# Tuning a minibinder against an actinomycete DNA ligase

The target, an NAD-dependent DNA ligase from Actinomycetes (possibly just one domain of it): MTEPGGSHSKADAVTEAGEGGGALPLAGMSVVVTGAMSGPLEALTRNEMNELIERAGGKSSSSVSARTSLLVAGEKAGSKRAKAEALGVRIITSEEFATLVGDVR

The starting binder, a 91-residue helical miniprotein: SNNEEGLSAAEKARKRLIAKKIIRIIKRISRLLKKLKSKSKEGKKLRKQLEKLRYDLKETKQEGSEEDYRDVREYTRNTFKEVKKFIKKNQ

Here is the predicted structure of the unmutated complex.
Amino acid sequence: MTEPGGSHSKADAVTEAGEGGGALPLAGMSVVVTGAMSGPLEALTRNEMNELIERAGGKSSSSVSARTSLLVAGEKAGSKRAKAEALGVRIITSEEFATLVGDVR
Amino acid sequence: SNNEEGLSAAEKARKRLIAKKIIRIIKRISRLLKKLKSKSKEGKKLRKQLEKLRYDLKETKQEGSEEDYRDVREYTRNTFKEVKKFIKKNQ
Repeated sequence: MTEPGGSHSKADAVTEAGEGGGALPLAGMSVVVTGAMSGPLEALTRNEMNELIERAGGKSSSSVSARTSLLVAGEKAGSKRAKAEALGVRIITSEEFATLVGDVR
Repeated sequence: SNNEEGLSAAEKARKRLIAKKIIRIIKRISRLLKKLKSKSKEGKKLRKQLEKLRYDLKETKQEGSEEDYRDVREYTRNTFKEVKKFIKKNQ
């Protein structure tokens, strides 16, 4: 076991921020959602998606940019997908996003 | 060149029409939420959503595609539905 890490966080709550497994799935990420959601998140409104993103530690945005970490591309994700590809932004489906944020719901 | 400016002009006009629609709905949401002056968590949440819509539109007007405009319009319409439901519940 390369990390004796499970016990050390008890000593330093501040140190735990990096270790305590408390890292949220989208921590430090800027996320854009586009298209129609499907699968487990099909029922979520955009506002609910924004809240989910923020609860998961991310920041939601309406436009893809060089600072975008993740594009969640649902159905009919037209030109935003192409822009994300050109900028090297990671693209996932709504179902993959649901898996990524799993427990935060 | 001329083709790109011609297409850009038509696209710019369509974007402008979509933006006007978004602005009209945002103004209606704003008036409704201000009239209620709700202190509830839901009322505060909806006011935060309104601020987010304004920010999204501003960001979209800077570099957004027509698709981005249509997305923000959809988000605005959905927020309006939430606001109408909230108002009906509080009447």

The site on the target combined helical residues (R46, N47, N50, E51, E54, S79, K80, K83), the strand residue T34, and loops carrying G35, T45, S60, S62, S63 and K76 through G78. It was a polar surface, rich in hydroxyls, amides and charges.

All complexes here were modeled, and the binding outcomes are predictions drawn from them, not measurements. Mutations were always in the binder, and each variant was compared with the template, the best design up to that point.

## Binder helices 2 and 3

The starting design could not be placed reliably on the target, so its residues had no contacts to assign. The first variant combined K48->R, E59->L and T60->S in helix 2. The predicted interaction was essentially unaffected. The pose stayed uncertain, and the starting design remained the template.

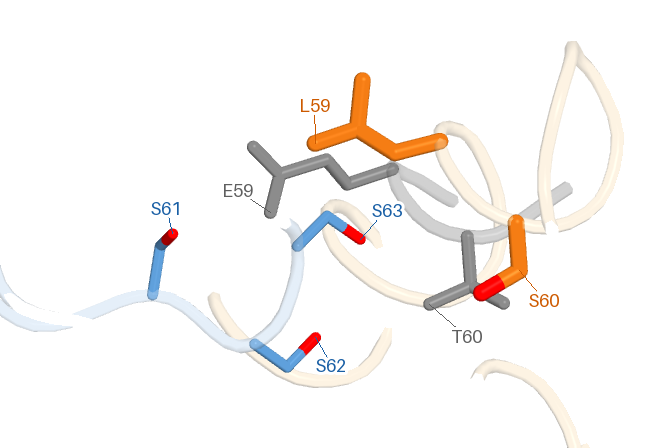
E59->L and T60->S near target S61, S62 and S63, with old side chains gray, new ones orange and target residues blue. In every panel, a dashed line is a polar contact in that particular model; the text goes by what most predictions agree on, which may be fewer bonds.

Next came Q49->S and T60->N in helix 2, with T79->Q in helix 3. These polar swaps likely disfavored complex formation. There was still no dependable pose to explain why.

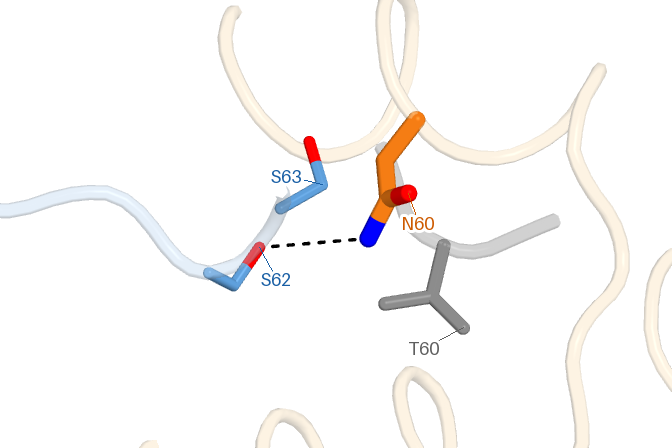
T60->N beside target S62 and S63.

D68->Y exchanged a small acid in helix 3 for an aromatic ring. With it in place, the target was predicted to be engaged worse than by the template. Size or lost charge could have mattered, but the placement remained unresolved.

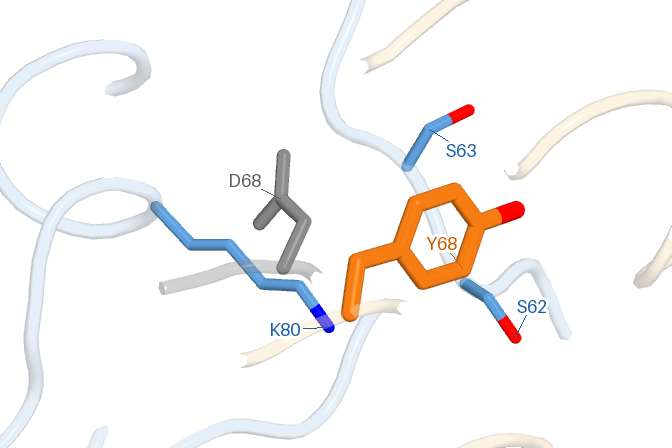
D68->Y with target S62, S63 and K80.

E59->S shortened a helix 2 side chain and removed its charge. Predicted binding was about unchanged, and again no clear pose emerged.

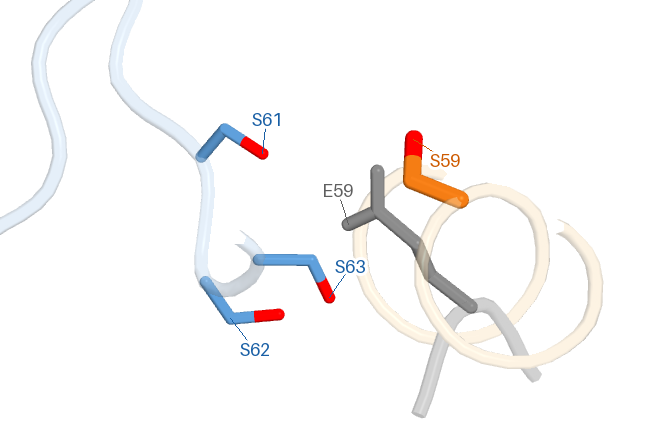
E59->S with target S61, S62 and S63.

D71->G removed an acidic side chain from helix 3. The modeled interaction suffered. Glycine tends to destabilize helices, though without a trustworthy pose that was only a possible cause.

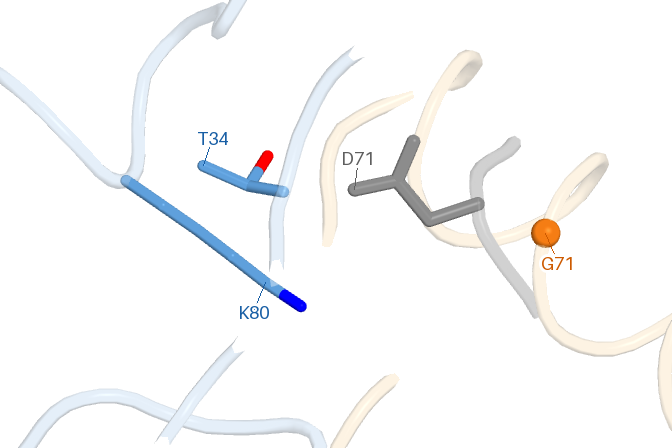
D71->G with target T34 and K80.

## Around target R46, S62 and S79

Another variant of the unplaced starting design combined E4->L in the N-terminal loop, Y55->E in helix 2 and Y75->W in helix 3. The set was predicted to favor complex formation strongly, and it became the template.

A well-defined pose appeared. Binder W75 lay against target R46 and hydrogen-bonded to target N47, while E55 only grazed target S62 and L4 made no lasting contact. Tryptophan offers both a broad face for an arginine to rest on and a ring NH to donate a hydrogen bond. That made it the most plausible contributor, although it was not tested alone.

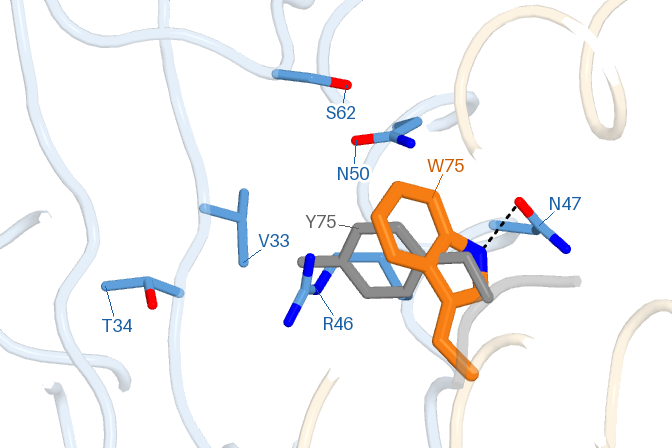
Y75->W among target V33, T34, R46, N47, N50 and S62.

D68->S changed a residue that now nestled against target G78 and S79, hydrogen-bonding to both the backbone and side chain of S79. The variant was predicted to engage the target less well than the template.

The pose shifted, leaving S68 only brushing target S62, S63 and K80. Binder D56 picked up a salt bridge to target R46, but binder K45 and Q49 lost contacts with target E51, and binder E59 lost its hydrogen bond to target S63. The aspartate's fit against the target appeared to help hold the binder in register.

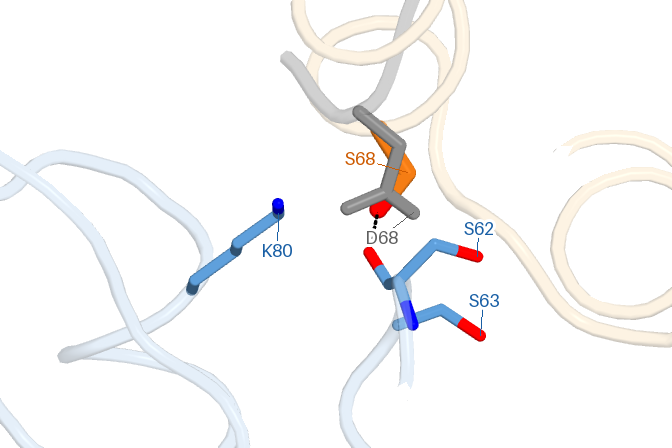
D68->S with target S62, S63 and K80, the old binder laid onto the new pose.

K15->A, K52->Y and W75->Y came together. K15, in helix 1, had no stable contact, K52 hydrogen-bonded to target S60 and S62, and W75 met target R46 and N47. Predicted binding was much weaker, and the pose became uncertain again. That fit an anchoring role for tryptophan, but losing the lysine's hydrogen bonds could also have been responsible.

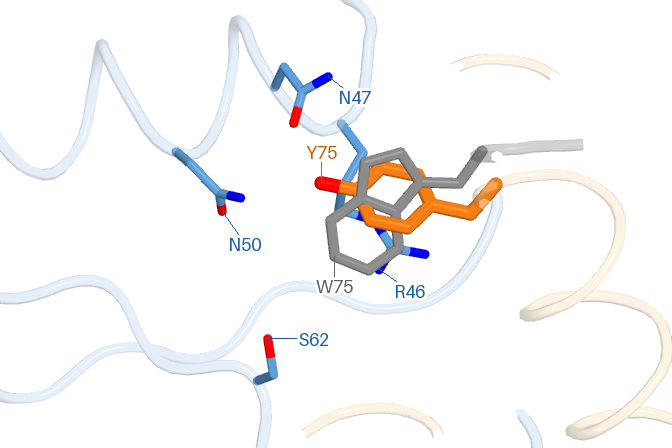
W75->Y with target R46, N47, N50 and S62, the variant laid onto the earlier design's pose.

K45->P, D56->E and E59->S all fell in helix 2. K45 formed a salt bridge with target E51, D56 touched target S62 and paired with target K80, and E59 hydrogen-bonded to target S63. The predicted interaction suffered badly.

E56 kept the aspartate's contacts, but P45 let go of target E51 and S59 hardly reached target S63. Those losses, perhaps compounded by proline distorting the helix, were the likelier causes.

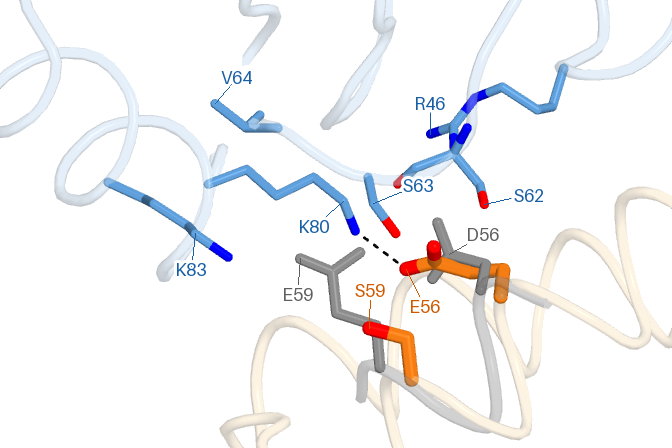
D56->E and E59->S with target R46, S62, S63, V64, K80 and K83.

The next variant carried K52->R, E59->S and D71->T. The old residues hydrogen-bonded to target S60 and S62 (K52), hydrogen-bonded to target S63 (E59), and formed a salt bridge with target R46 (D71). The combination was predicted to disfavor complex formation heavily.

R52 retained hydrogen bonding only to the target S60 side chain, while S59 and T71 made no stable contacts. Binder D56 paired with target R46 instead, apparently without making up the loss. Short, neutral side chains seemed poor substitutes for these acids, though the blame could not be divided.

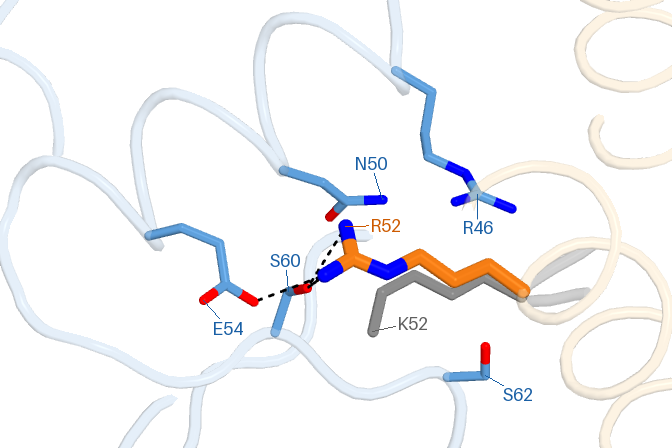
K52->R with target R46, N50, E54, S60 and S62.

## Target T45 to E51 and the binder's periphery

Q49->N shortened a helix 2 amide that rested on target N47 and hydrogen-bonded to it and to target E51. The modeled variant engaged the target better than the template and replaced it.

N49 still touched target N47 but gave up the hydrogen bonds, and binder K52 lost its bond to the target S60 backbone. Meanwhile, in helix 3, binder N78 reached target T45 and binder E82 hydrogen-bonded to target N47. The shorter amide may have let that helix settle closer, so the benefit seemed to arise away from the mutation.

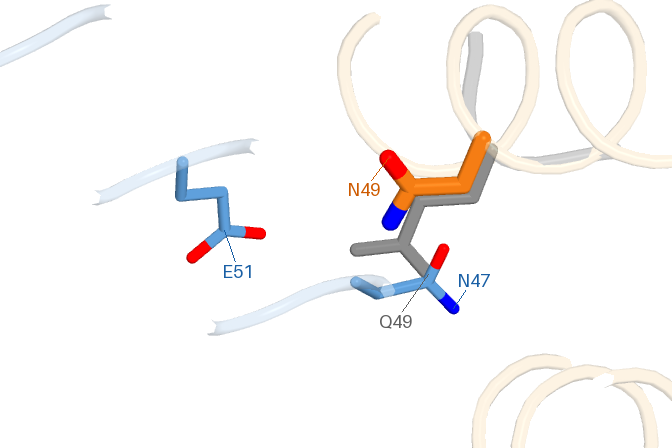
Q49->N with target N47 and E51.

S65->N, in the loop between helices 2 and 3, was combined with N78->D and F86->Y in helix 3. S65 skimmed target G78 and S79, N78 leaned on target T45, and F86 had no persistent partner. Predicted binding improved, making this the new template.

The mutated positions kept much the same contacts. Elsewhere, binder N49 gained a hydrogen bond to target E51, and binder K52 and E82 settled against target S60 and N47, respectively. The fit may have tightened overall, but no single mutation could be credited.

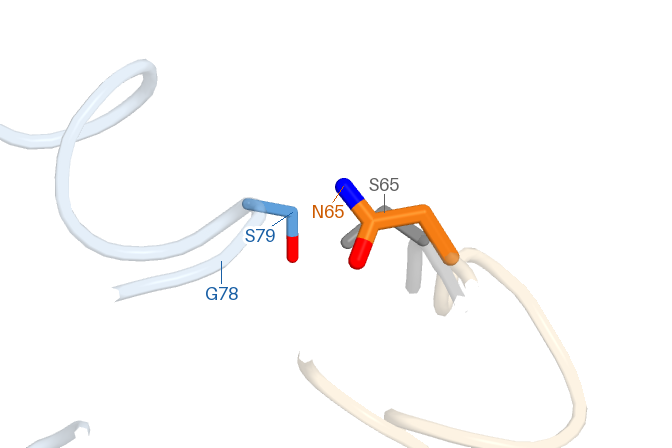
S65->N beside target G78 and S79.

I22->V and K35->E in helix 1 were joined by E74->K in helix 3. None of the old residues touched the target consistently. The predicted interaction was unaffected, and the template stayed. The replacements also made no stable contact, which probably explained why even charge reversals were tolerated.

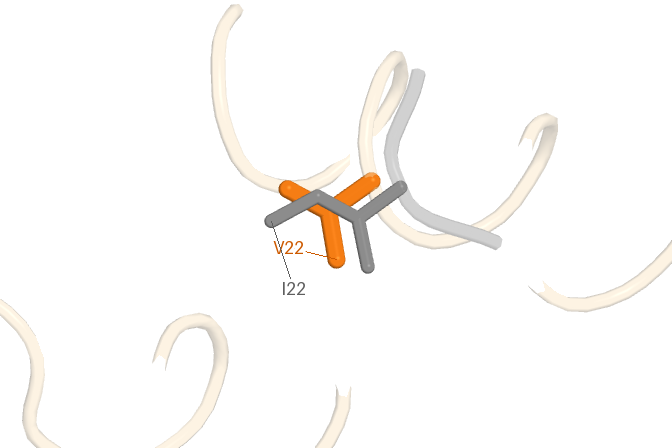
I22->V, with no target residue close enough to draw.

I22->V was also tried with I29->Q and L33->Y, all at helix 1 positions without regular target contact. These likely left complex formation unaffected. The new side chains stayed off the interface too. Binder N49, E67 and D78 lost contacts with target E51, K76 and T45, respectively, at no evident cost.

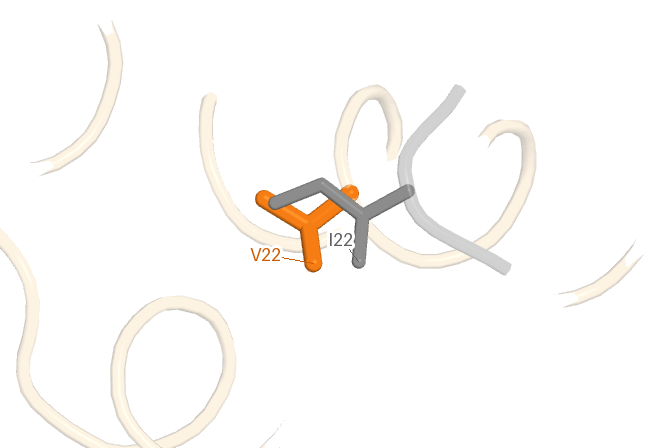
I22->V in this variant, again with no target residue within drawing range.

## Facing target K76 to K83

N49->Y, D56->N and D78->S altered a broad stretch of the interface. N49 touched target N47 and hydrogen-bonded to target E51, D56 paired with target K80, and D78 rested on target T45. The variant was predicted to engage the target far worse than the template.

The binder shifted. Y49 still reached target N47 and E51, but N56 traded the salt bridge for contacts with target S61 and S62, and S78 left target T45. Binder K52 and E59 lost their hydrogen bonds to target S60 and S63. New hydrogen bonds elsewhere did not appear to compensate. The bulky tyrosine or the loss of acidic groups might have driven the move.

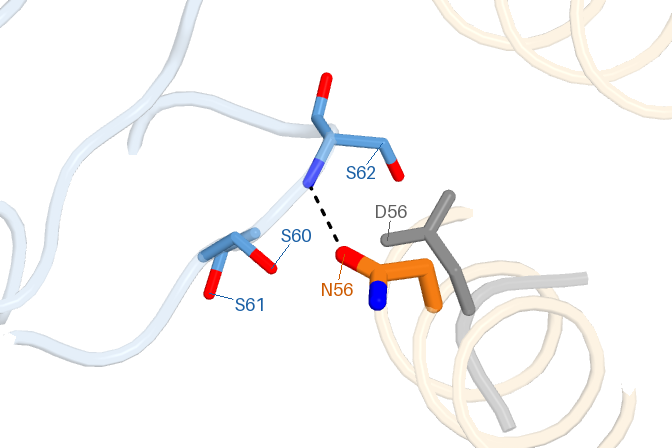
D56->N with target S60, S61 and S62, the old binder laid onto the new pose.

K45->R, E67->W and D68->G changed residues that lay against target E51, target K76, and target G78 and S79, respectively. Predicted binding weakened sharply.

R45 formed a salt bridge with target E51 and W67 still met target K76, but G68 lost its hold on the target altogether. Since replacing D68 alone had already hurt, the glycine was the leading suspect.

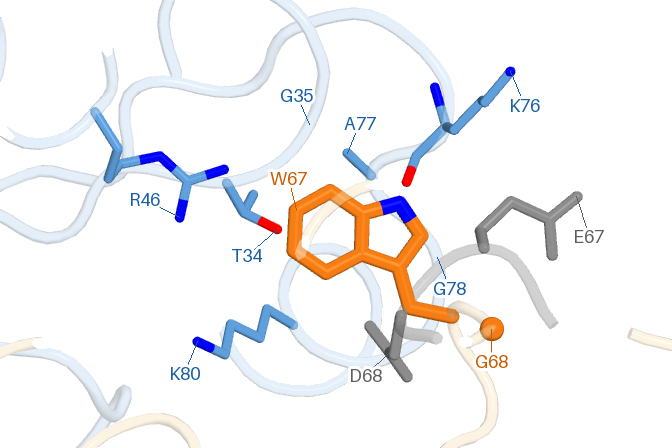
E67->W and D68->G with target T34, G35, R46, K76, A77, G78 and K80.

E55->D, D56->G and E67->L were then tried together. E55 grazed target S62, D56 formed the salt bridge to target K80, and E67 lay along target K76. The modeled interaction was about the same, so the template was kept.

D55 and G56 only brushed target S62, while L67 covered target K76 and G78. Binder E59 took over the pairing with target K80, suggesting that this lysine could accept an acid from either position.

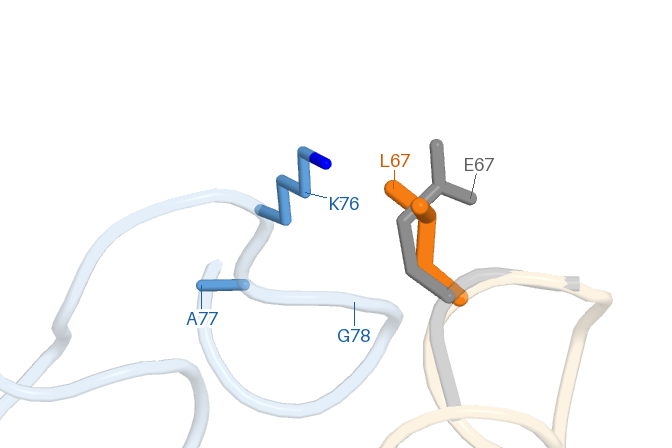
E67->L with target K76, A77 and G78.

E55->Y, N65->S and D68->S replaced residues lightly touching target S62 (E55) and target G78 and S79 (N65), along with the aspartate bonded to target S79. The set was predicted to disfavor complex formation strongly.

Y55 rested on target S63, and S65 behaved much as N65 had. S68 kept the hydrogen bonds to target S79 but lost the snug fit against it and G78, while binder K45 and N49 lost contacts with target E51. Hydrogen bonds alone may not have been enough at position 68, although restoring the starting design's Y55 could also have hurt.

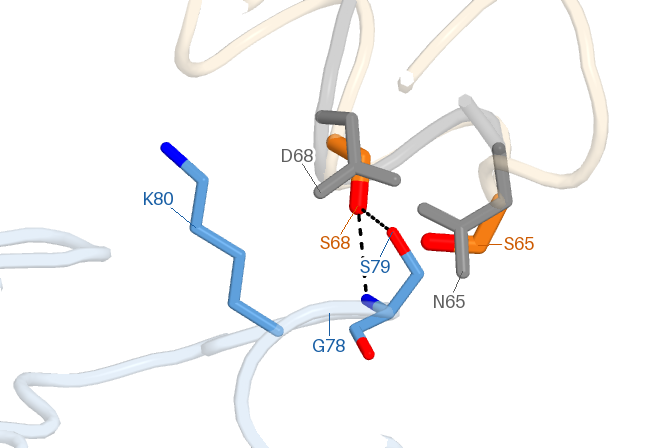
D68->S and N65->S with target G78, S79 and K80.

## The resulting interface

The best design carried E4->L, Q49->N, Y55->E, S65->N, Y75->W, N78->D and F86->Y. It had a confidently modeled interface and was predicted to bind far better than the starting design.

Its sequence: SNNLEGLSAAEKARKRLIAKKIIRIIKRISRLLKKLKSKSKEGKKLRKNLEKLREDLKETKQEGNEEDYRDVREWTRDTFKEVKKYIKKNQ

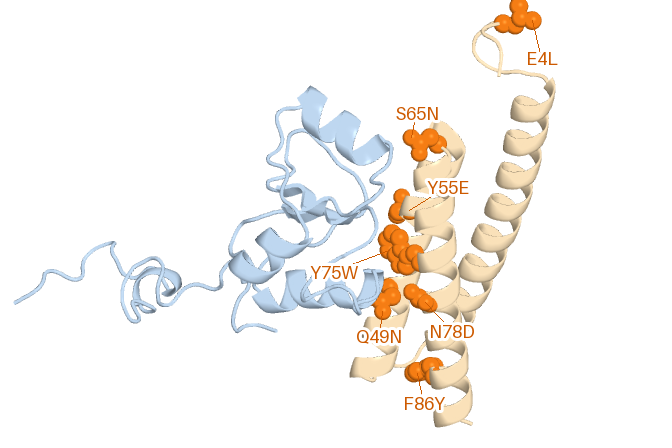
The whole final complex, with the target pale blue, the binder pale orange and side chains that differ from the start as orange spheres.

The predictions favored a largely polar face built from binder helices 2 and 3. On helix 3, that meant tryptophan at 75 against target R46 and N47, an acid at 71 to pair with target R46, and aspartate at 68 fitted to target G78 and S79. Binder T79 and E82 added hydrogen bonds to target N47, and binder D78 rested on target T45. Binder R70 sat near the like-charged target K76, a possible weakness that went untested.

On helix 2, the predictions favored a short amide at 49 by target N47 and E51. The best design also placed K45 against target E51 and K52 against target E54 and S60. Its acids D56 and E59 paired with target K80 and K83, with E59 also bonding to target S63. Losing D56 was tolerated when E59 covered target K80. Position 67 accepted leucine, and helix 1 tolerated several changes.

The clearest thing to avoid was replacing D68, since every variant that did so fared worse in the models. Removing the acid at 71 also looked unfavorable. Tyrosine at 49, 52, 55 or 75, proline at 45 and, once a pose had formed, serine at 59 all appeared in poorer variants, but only alongside other mutations, so those warnings were less certain.